# Tuning a minibinder against a Capnocytophaga tetratricopeptide repeat protein

The starting design is an 87-residue minibinder that rests two helices and a loop against its target, a tetratricopeptide repeat protein from Capnocytophaga. Every structure, gain, loss and tie described here is computed, not measured.

Target sequence: MLRFCLLCCLIPLFVHGQSVEEIRKAYTSASTTKEHTAQFYQLMQGVSTNTPLLQAYKGAALMMYAKQSGKLRQSLKEGKALIESAIEKEPENIELRMVRLSVQEHLPKIVPYRSDIEEDRKYIHEHIAQQPQPLKKYIENYFKDK

Starting binder: DDEEEELEEEIMKQIKFALAIIKRLEKQIEDEEESEEEKEEKRRMIRRMEDLMRQIFKVLMNGDEGDEEALRELLKKLKEVRREYEQ

Folding the sequences together gives this model.
């Protein structure tokens, strides 16, 4: 029966995989303390970056953790490259724009990675109404508790 | 590798010093009775340190193999501004 094959394939994925929902949940508080930033970084170290979305969150983790990592140059350079590559691959993915926006808004102003803030805000504003749940709510919450 | 780690540690150290100096200068501009010329001199020093730090991060994020020399020159300039503050 096709049921047994499908069930066997899914069980290993649930045990060993990190879900997008888990990543989104951790990301909402990732910038609030050094400890939360380190926790998000550790989470993303265990994640395969085989999609643009996972690449963007990995890049965000690297950039946010850069000061703590002892590898300042490598973290900033790799983190930026992952975010920009992800957006290049999926330029209309609103979640990737939110990730870049949040990184650029939370980096110290002396870090020259801030030029896309207005563009990404505009894109999100123009396209958020068409987004399905739970993505729409997740993005709305980013703007809610400023 | 050891030299790269030492350079990055020195960068972090000098950025920390520069940010502390900027905070003190901003507080002095706000709190002290002084001439506009004295306040503007402090603002110029703040702008010089911020610009140097921004250039350092630009090189860190975009730099290639030859950029260690550029980073060391920028650090030298940042240290010069610190010495001027301490005078």

On binder helix 1, E8 hydrogen-bonds to the backbone of target L72, and M12 lies against target K67 and L72. Helix 2 sets M53, F57, L60 and M61 on a largely hydrophobic surface including target L72, L76 and the loop residues I110 to Y113. The backbone of binder G63 hydrogen-bonds to target K77.

Each variant is built from the parent, the best design so far, and its swaps carry forward only if it improves on that parent.

## 1. E5->R + L19->F + N62->Y

Binder E5 has no lasting contact, while L19 grazes target I110 and N62 grazes target K80. The variant is predicted to perform better than the start and becomes the parent. F19 covers target P108 and I110, and Y62 lies on target K80 and P112, hydrogen-bonding to the proline's backbone. R5 finds no stable partner, so the rings probably drive the gain by reaching farther.

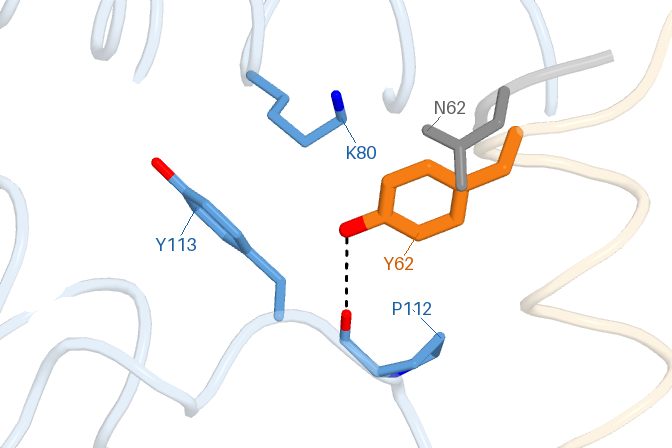
N62->Y beside target K80, P112 and Y113, with the old side chain gray, the new one orange and target residues blue. The close-ups each come from a single predicted structure, whose polar contacts are dashed; the description keeps to bonds found in a majority of the models.

## 2. M12->V + M61->L

Binder M12 touches target K67 and L72, and M61 spans target L76, K80 and V111 to Y113. These swaps make for a better predicted binder, and both are kept. V12 only brushes the old partners, L61 retains target L76 and P112, and binder L60 gains target L76. The thinner contacts do not readily explain the improvement.

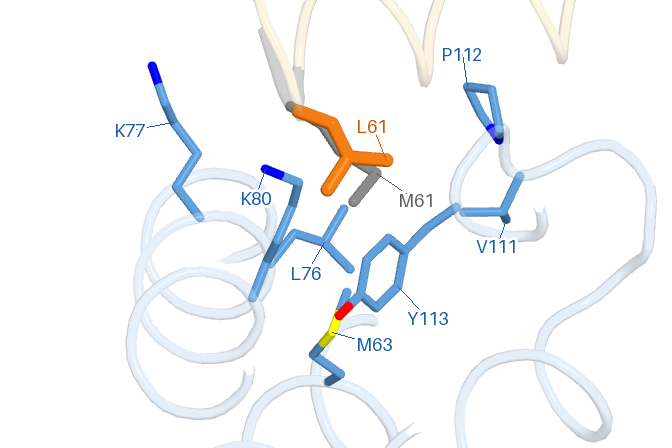
M61->L among target L76, K80, V111, P112 and Y113.

## 3. E50->R + F57->Y + L61->Q

Binder E50 rests on target I110, F57 on target L76, I110 and V111, and L61 on target L76 and P112. Calculations indicate that the swaps strongly disfavor complex formation, so the parent stays. No reliable pose emerges. Polar glutamine may suit the hydrophobic patch poorly, but no single swap can be blamed.

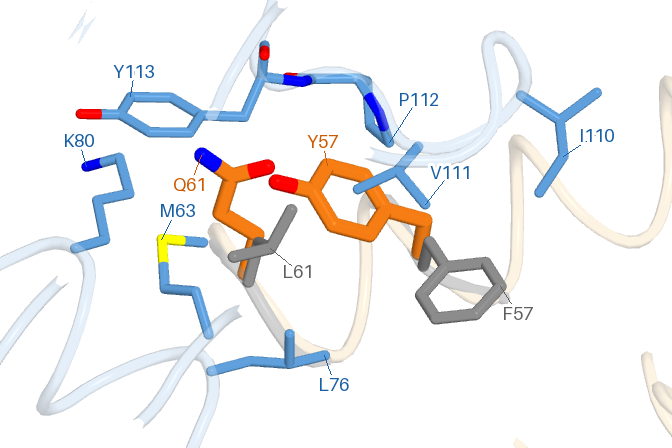
F57->Y + L61->Q, laid onto the parent's pose, near target L76, I110, V111 and P112.

## 4. E4->D + L61->F

Binder E4 has no stable partner, and L61 meets target L76 and P112. I'd call this pair a loser for predicted binding, and it is dropped. F61 reaches target M63, L76, V111 and Y113, but binder F57 leaves target L76, binder Y62 loses its hydrogen bond, and binder K16 nears the like-charged target K34. Those costs may outweigh the ring's packing.

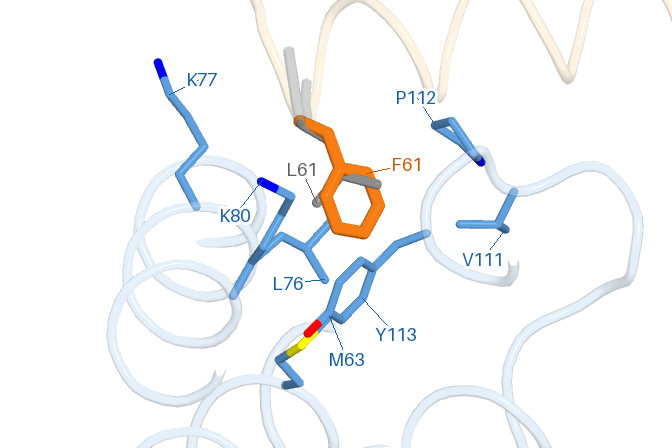
L61->F among target M63, L76, V111 and Y113.

## 5. E8->D + L61->F

Binder E8 hydrogen-bonds to the target L72 backbone, and L61 again starts on target L76 and P112. This variant is modelled to outperform the parent and replaces it. D8 keeps the bond, nestles against target K71 to R73 and forms a salt bridge with R73. F61 contacts target M63, L76, L107, V111 and Y113, and its backbone bonds to target K80. Binder L7 and I11 also join the interface. Since variant 4 shares F61, the likely difference is the shorter acid at position 8 letting helix 1 settle closer.

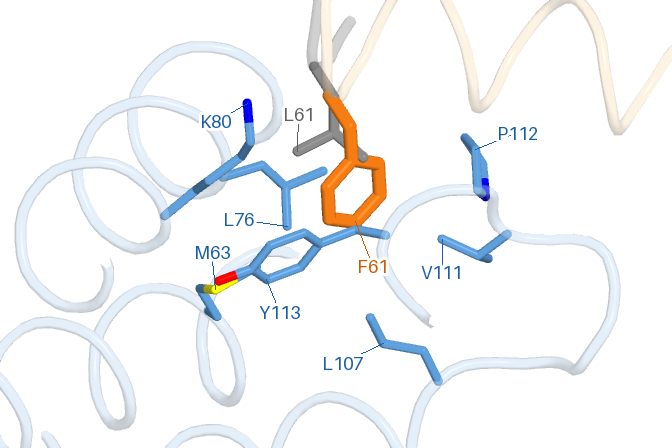
L61->F among target M63, L76, L107, V111 and Y113.

## 6. I11->M + F19->E + R54->G

Binder I11 touches target L72, F19 covers target P108 and I110, and R54 also leans on I110. The trio makes for a much worse predicted binder and is discarded. M11 holds its contact, E19 trades packing for a salt bridge to target K67, and G54 hardly reaches the target. Uncovering the hydrophobic loop probably hurts, and glycine may also destabilize helix 2.

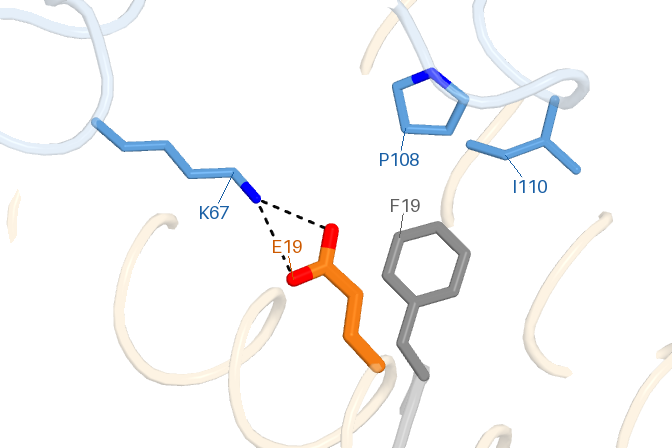
F19->E near target K67, P108 and I110.

## 7. K16->N + F57->Y

Binder K16 makes no lasting contact, and F57 sits on target I110 and V111. Calculations indicate that the pair is roughly neutral toward complex formation, so the parent stands. N16 hydrogen-bonds to target K67 and Y57 keeps the same partners, while binder F61 loses its backbone bond. Tyrosine seems tolerable here, making it a less likely culprit in variant 3.

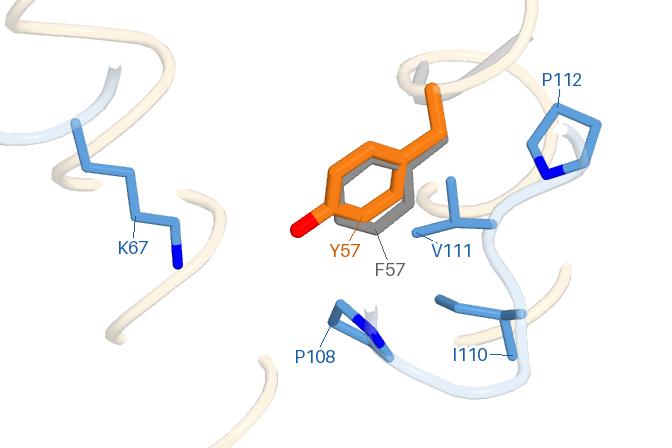
F57->Y beside target I110 and V111.

## 8. E4->D + F61->L

The backbone of binder E4 bonds to target R73, and F61 fills the patch around target M63, L76 and V111. I'd call these swaps neutral for predicted binding, and neither is kept. D4 adds a salt bridge to target R73, L61 contacts target K80 and P112, and binder Y62 regains its hydrogen bond. These gains may offset the lost ring, which appears not to be essential.

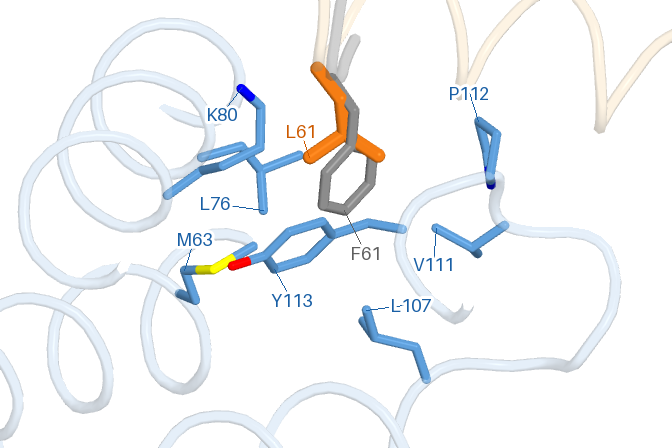
F61->L among target M63, L76, K80, V111 and P112.

## 9. E9->S + F19->L

Binder E9 skims target G70, and F19 covers target P108 and I110. The variant is predicted to perform far worse than the parent and is set aside. S9 has no steady partner, and L19 only grazes target P108. Because E9 contributes little contact, losing the ring is the likelier cause, consistent with variants 1 and 6.

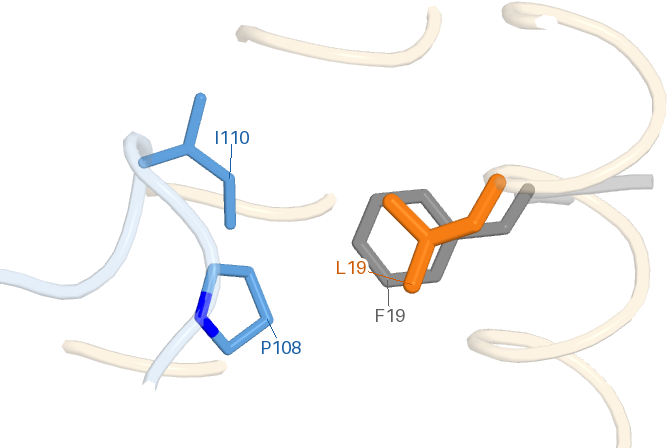
F19->L beside target P108 and I110.

## 10. L60->F + F61->Y

Binder L60 lies on target L72, R73 and L76, and F61 occupies the neighboring hydrophobic patch. Together the swaps make for a much poorer modelled binder, and the parent remains. Both new rings still pack, but helix 1 loses contacts at L7, D8 and I11. Extra bulk at 60 may lever that helix away, or the Y61 hydroxyl may be costly to bury.

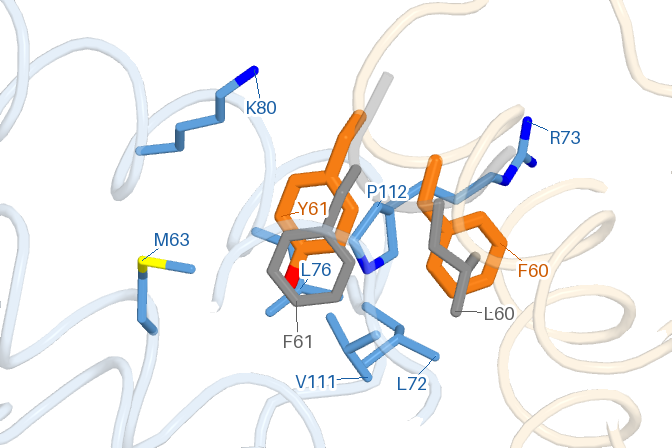
L60->F + F61->Y among target M63, L72, R73, L76 and V111.

## 11. D8->E + F19->Y + F61->M

Binder D8 grips target K71 to R73, F19 covers target P108 and I110, and F61 reaches the patch around target M63. Calculations indicate that the combination disfavors complex formation, so it is dropped. Y19 keeps both partners, E8 loses the salt bridge, and M61 touches target L76, K80 and P112. Binder L7 and I11 disengage, suggesting that the longer acid unseats helix 1.

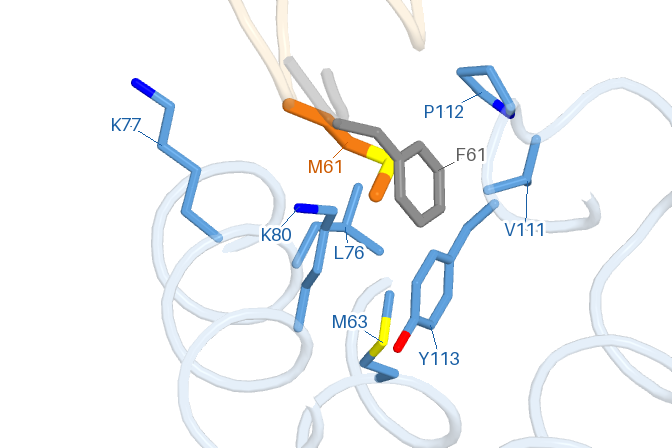
F61->M among target M63, L76, K80 and P112.

## 12. E4->L + V12->R

Binder E4 bonds through its backbone to target R73, and V12 sits against target K67 and L72. I'd call the pair a loser for expected binding, leaving the parent in place. L4 loses the bond, and R12 keeps only target K67. Placing arginine beside that lysine may add charge repulsion to the lost packing.

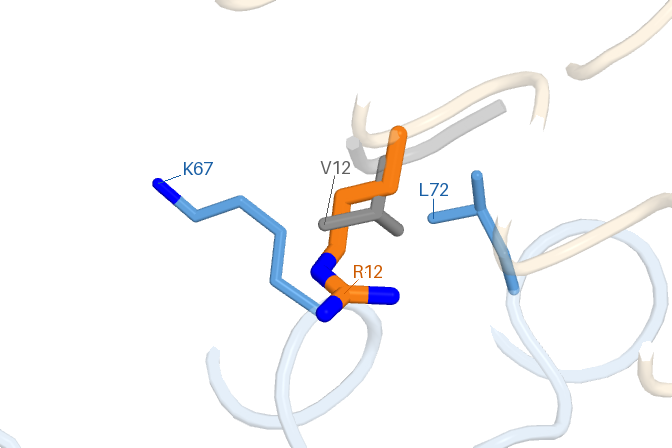
V12->R beside target K67 and L72.

## 13. E50->R + F61->V

Binder E50 just brushes target I110, while F61 extends to target M63, L76, L107, V111 and Y113. The variant's computed performance is far below the parent's, and it is discarded. R50 rests on target I110, but V61 reaches only target K80. Valine is probably too short for the patch, although R50, also present in variant 3, cannot be cleared.

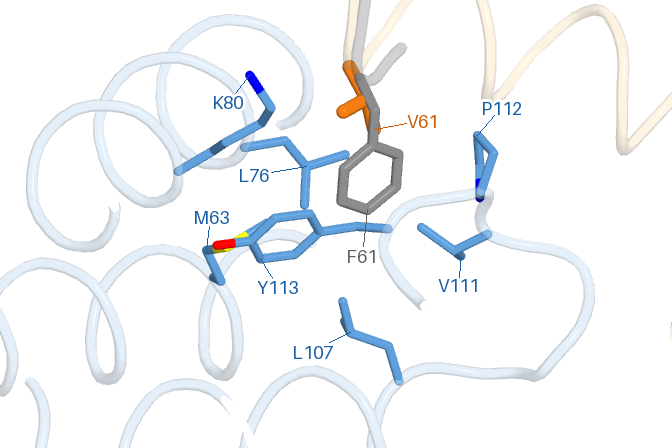
F61->V among target M63, L76, K80, L107 and V111.

## 14. D8->Q + F57->M

Binder D8 pairs with target R73 and bonds to the L72 backbone, and F57 lies on target I110 and V111. These swaps make for a far weaker predicted binder and are not kept. Q8 bonds to the target backbone but loses the salt bridge and close packing, while M57 retains both partners. A poorer seat for helix 1 is plausible, though losing the ring may matter too.

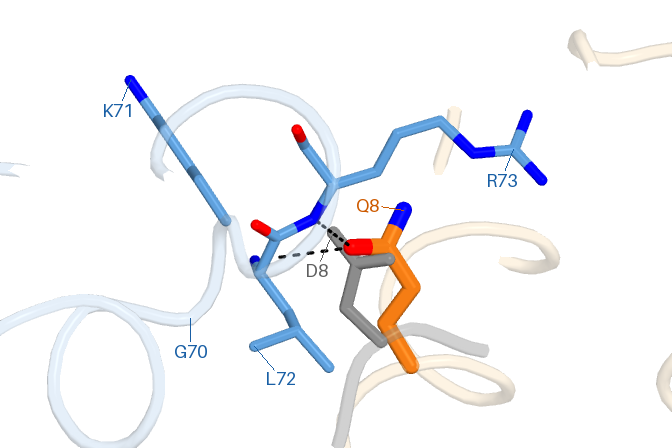
D8->Q beside target G70, K71, L72 and R73.

## 15. R5->Q + D8->S

Binder R5 touches target G70, and D8 engages target K71 to R73. Calculations indicate little net effect on complex formation, so the parent is retained. Q5 only skims target G70, while S8 tucks against target G70 and L72 and hydrogen-bonds to both backbones. The salt bridge thus seems dispensable when a short polar side chain fits closely.

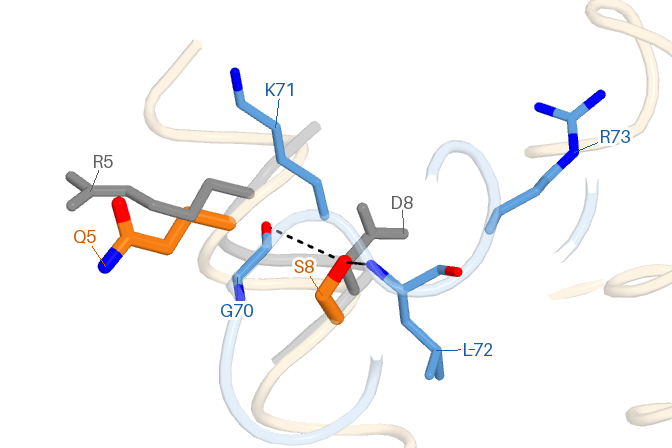
R5->Q + D8->S beside target G70, K71, L72 and R73.

## 16. D8->E + G63->S + E65->D

Binder D8 holds target K71 to R73, G63 bonds through its backbone to target K77, and E65 grazes that same lysine. I'd call this set a heavy loser for predicted binding, and it is dropped. S63 keeps its bond and D65 brushes target R73. E8 loses the salt bridge, and binder L7 and I11 disengage again. Length at position 8 is the recurring suspect, though replacing the loop glycine may add strain.

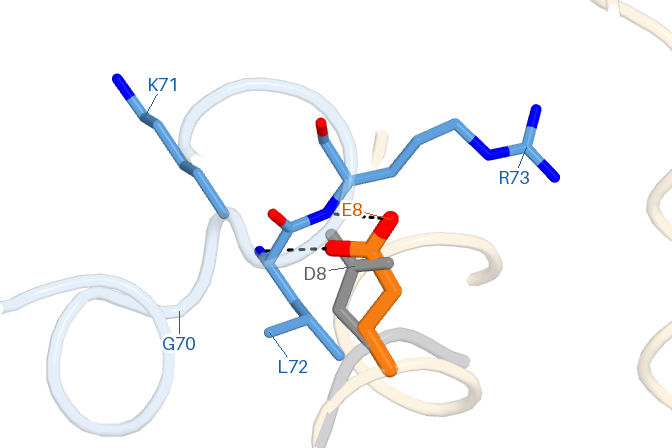
D8->E beside target G70, K71, L72 and R73.

## The final design and what the target wants

The best design is variant 5, predicted to bind far better than the start. It carries E5->R + E8->D + M12->V + L19->F + M61->F + N62->Y.

Final binder: DDEERELDEEIVKQIKFAFAIIKRLEKQIEDEEESEEEKEEKRRMIRRMEDLMRQIFKVLFYGDEGDEEALRELLKKLKEVRREYEQ

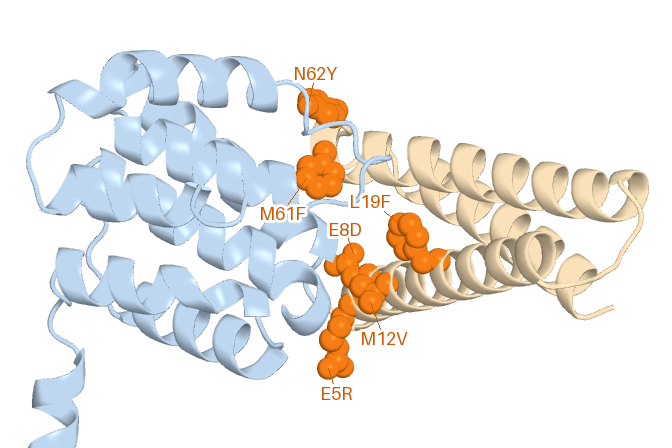
The whole final complex, with the target pale blue, the binder pale orange and side chains that differ from the start as orange spheres.

Because the swaps come in groups, preferences at single positions remain inferences. The predictions favor a short hydrogen-bonding residue, aspartate or serine, at binder position 8 against target G70 to R73, supported by aliphatic side chains at binder 7, 11, 12 and 60. Over the target loop from P108 to P112, they favor rings on the binder: phenylalanine at 19, phenylalanine or tyrosine at 57, and tyrosine at 62. Binder position 61 does best with a substantial hydrophobic side chain, phenylalanine or leucine.

The predictions argue against glutamate or glutamine at binder position 8, arginine at 12, giving up the ring at 19, valine or glutamine at 61, and enlarging 60 and 61 together.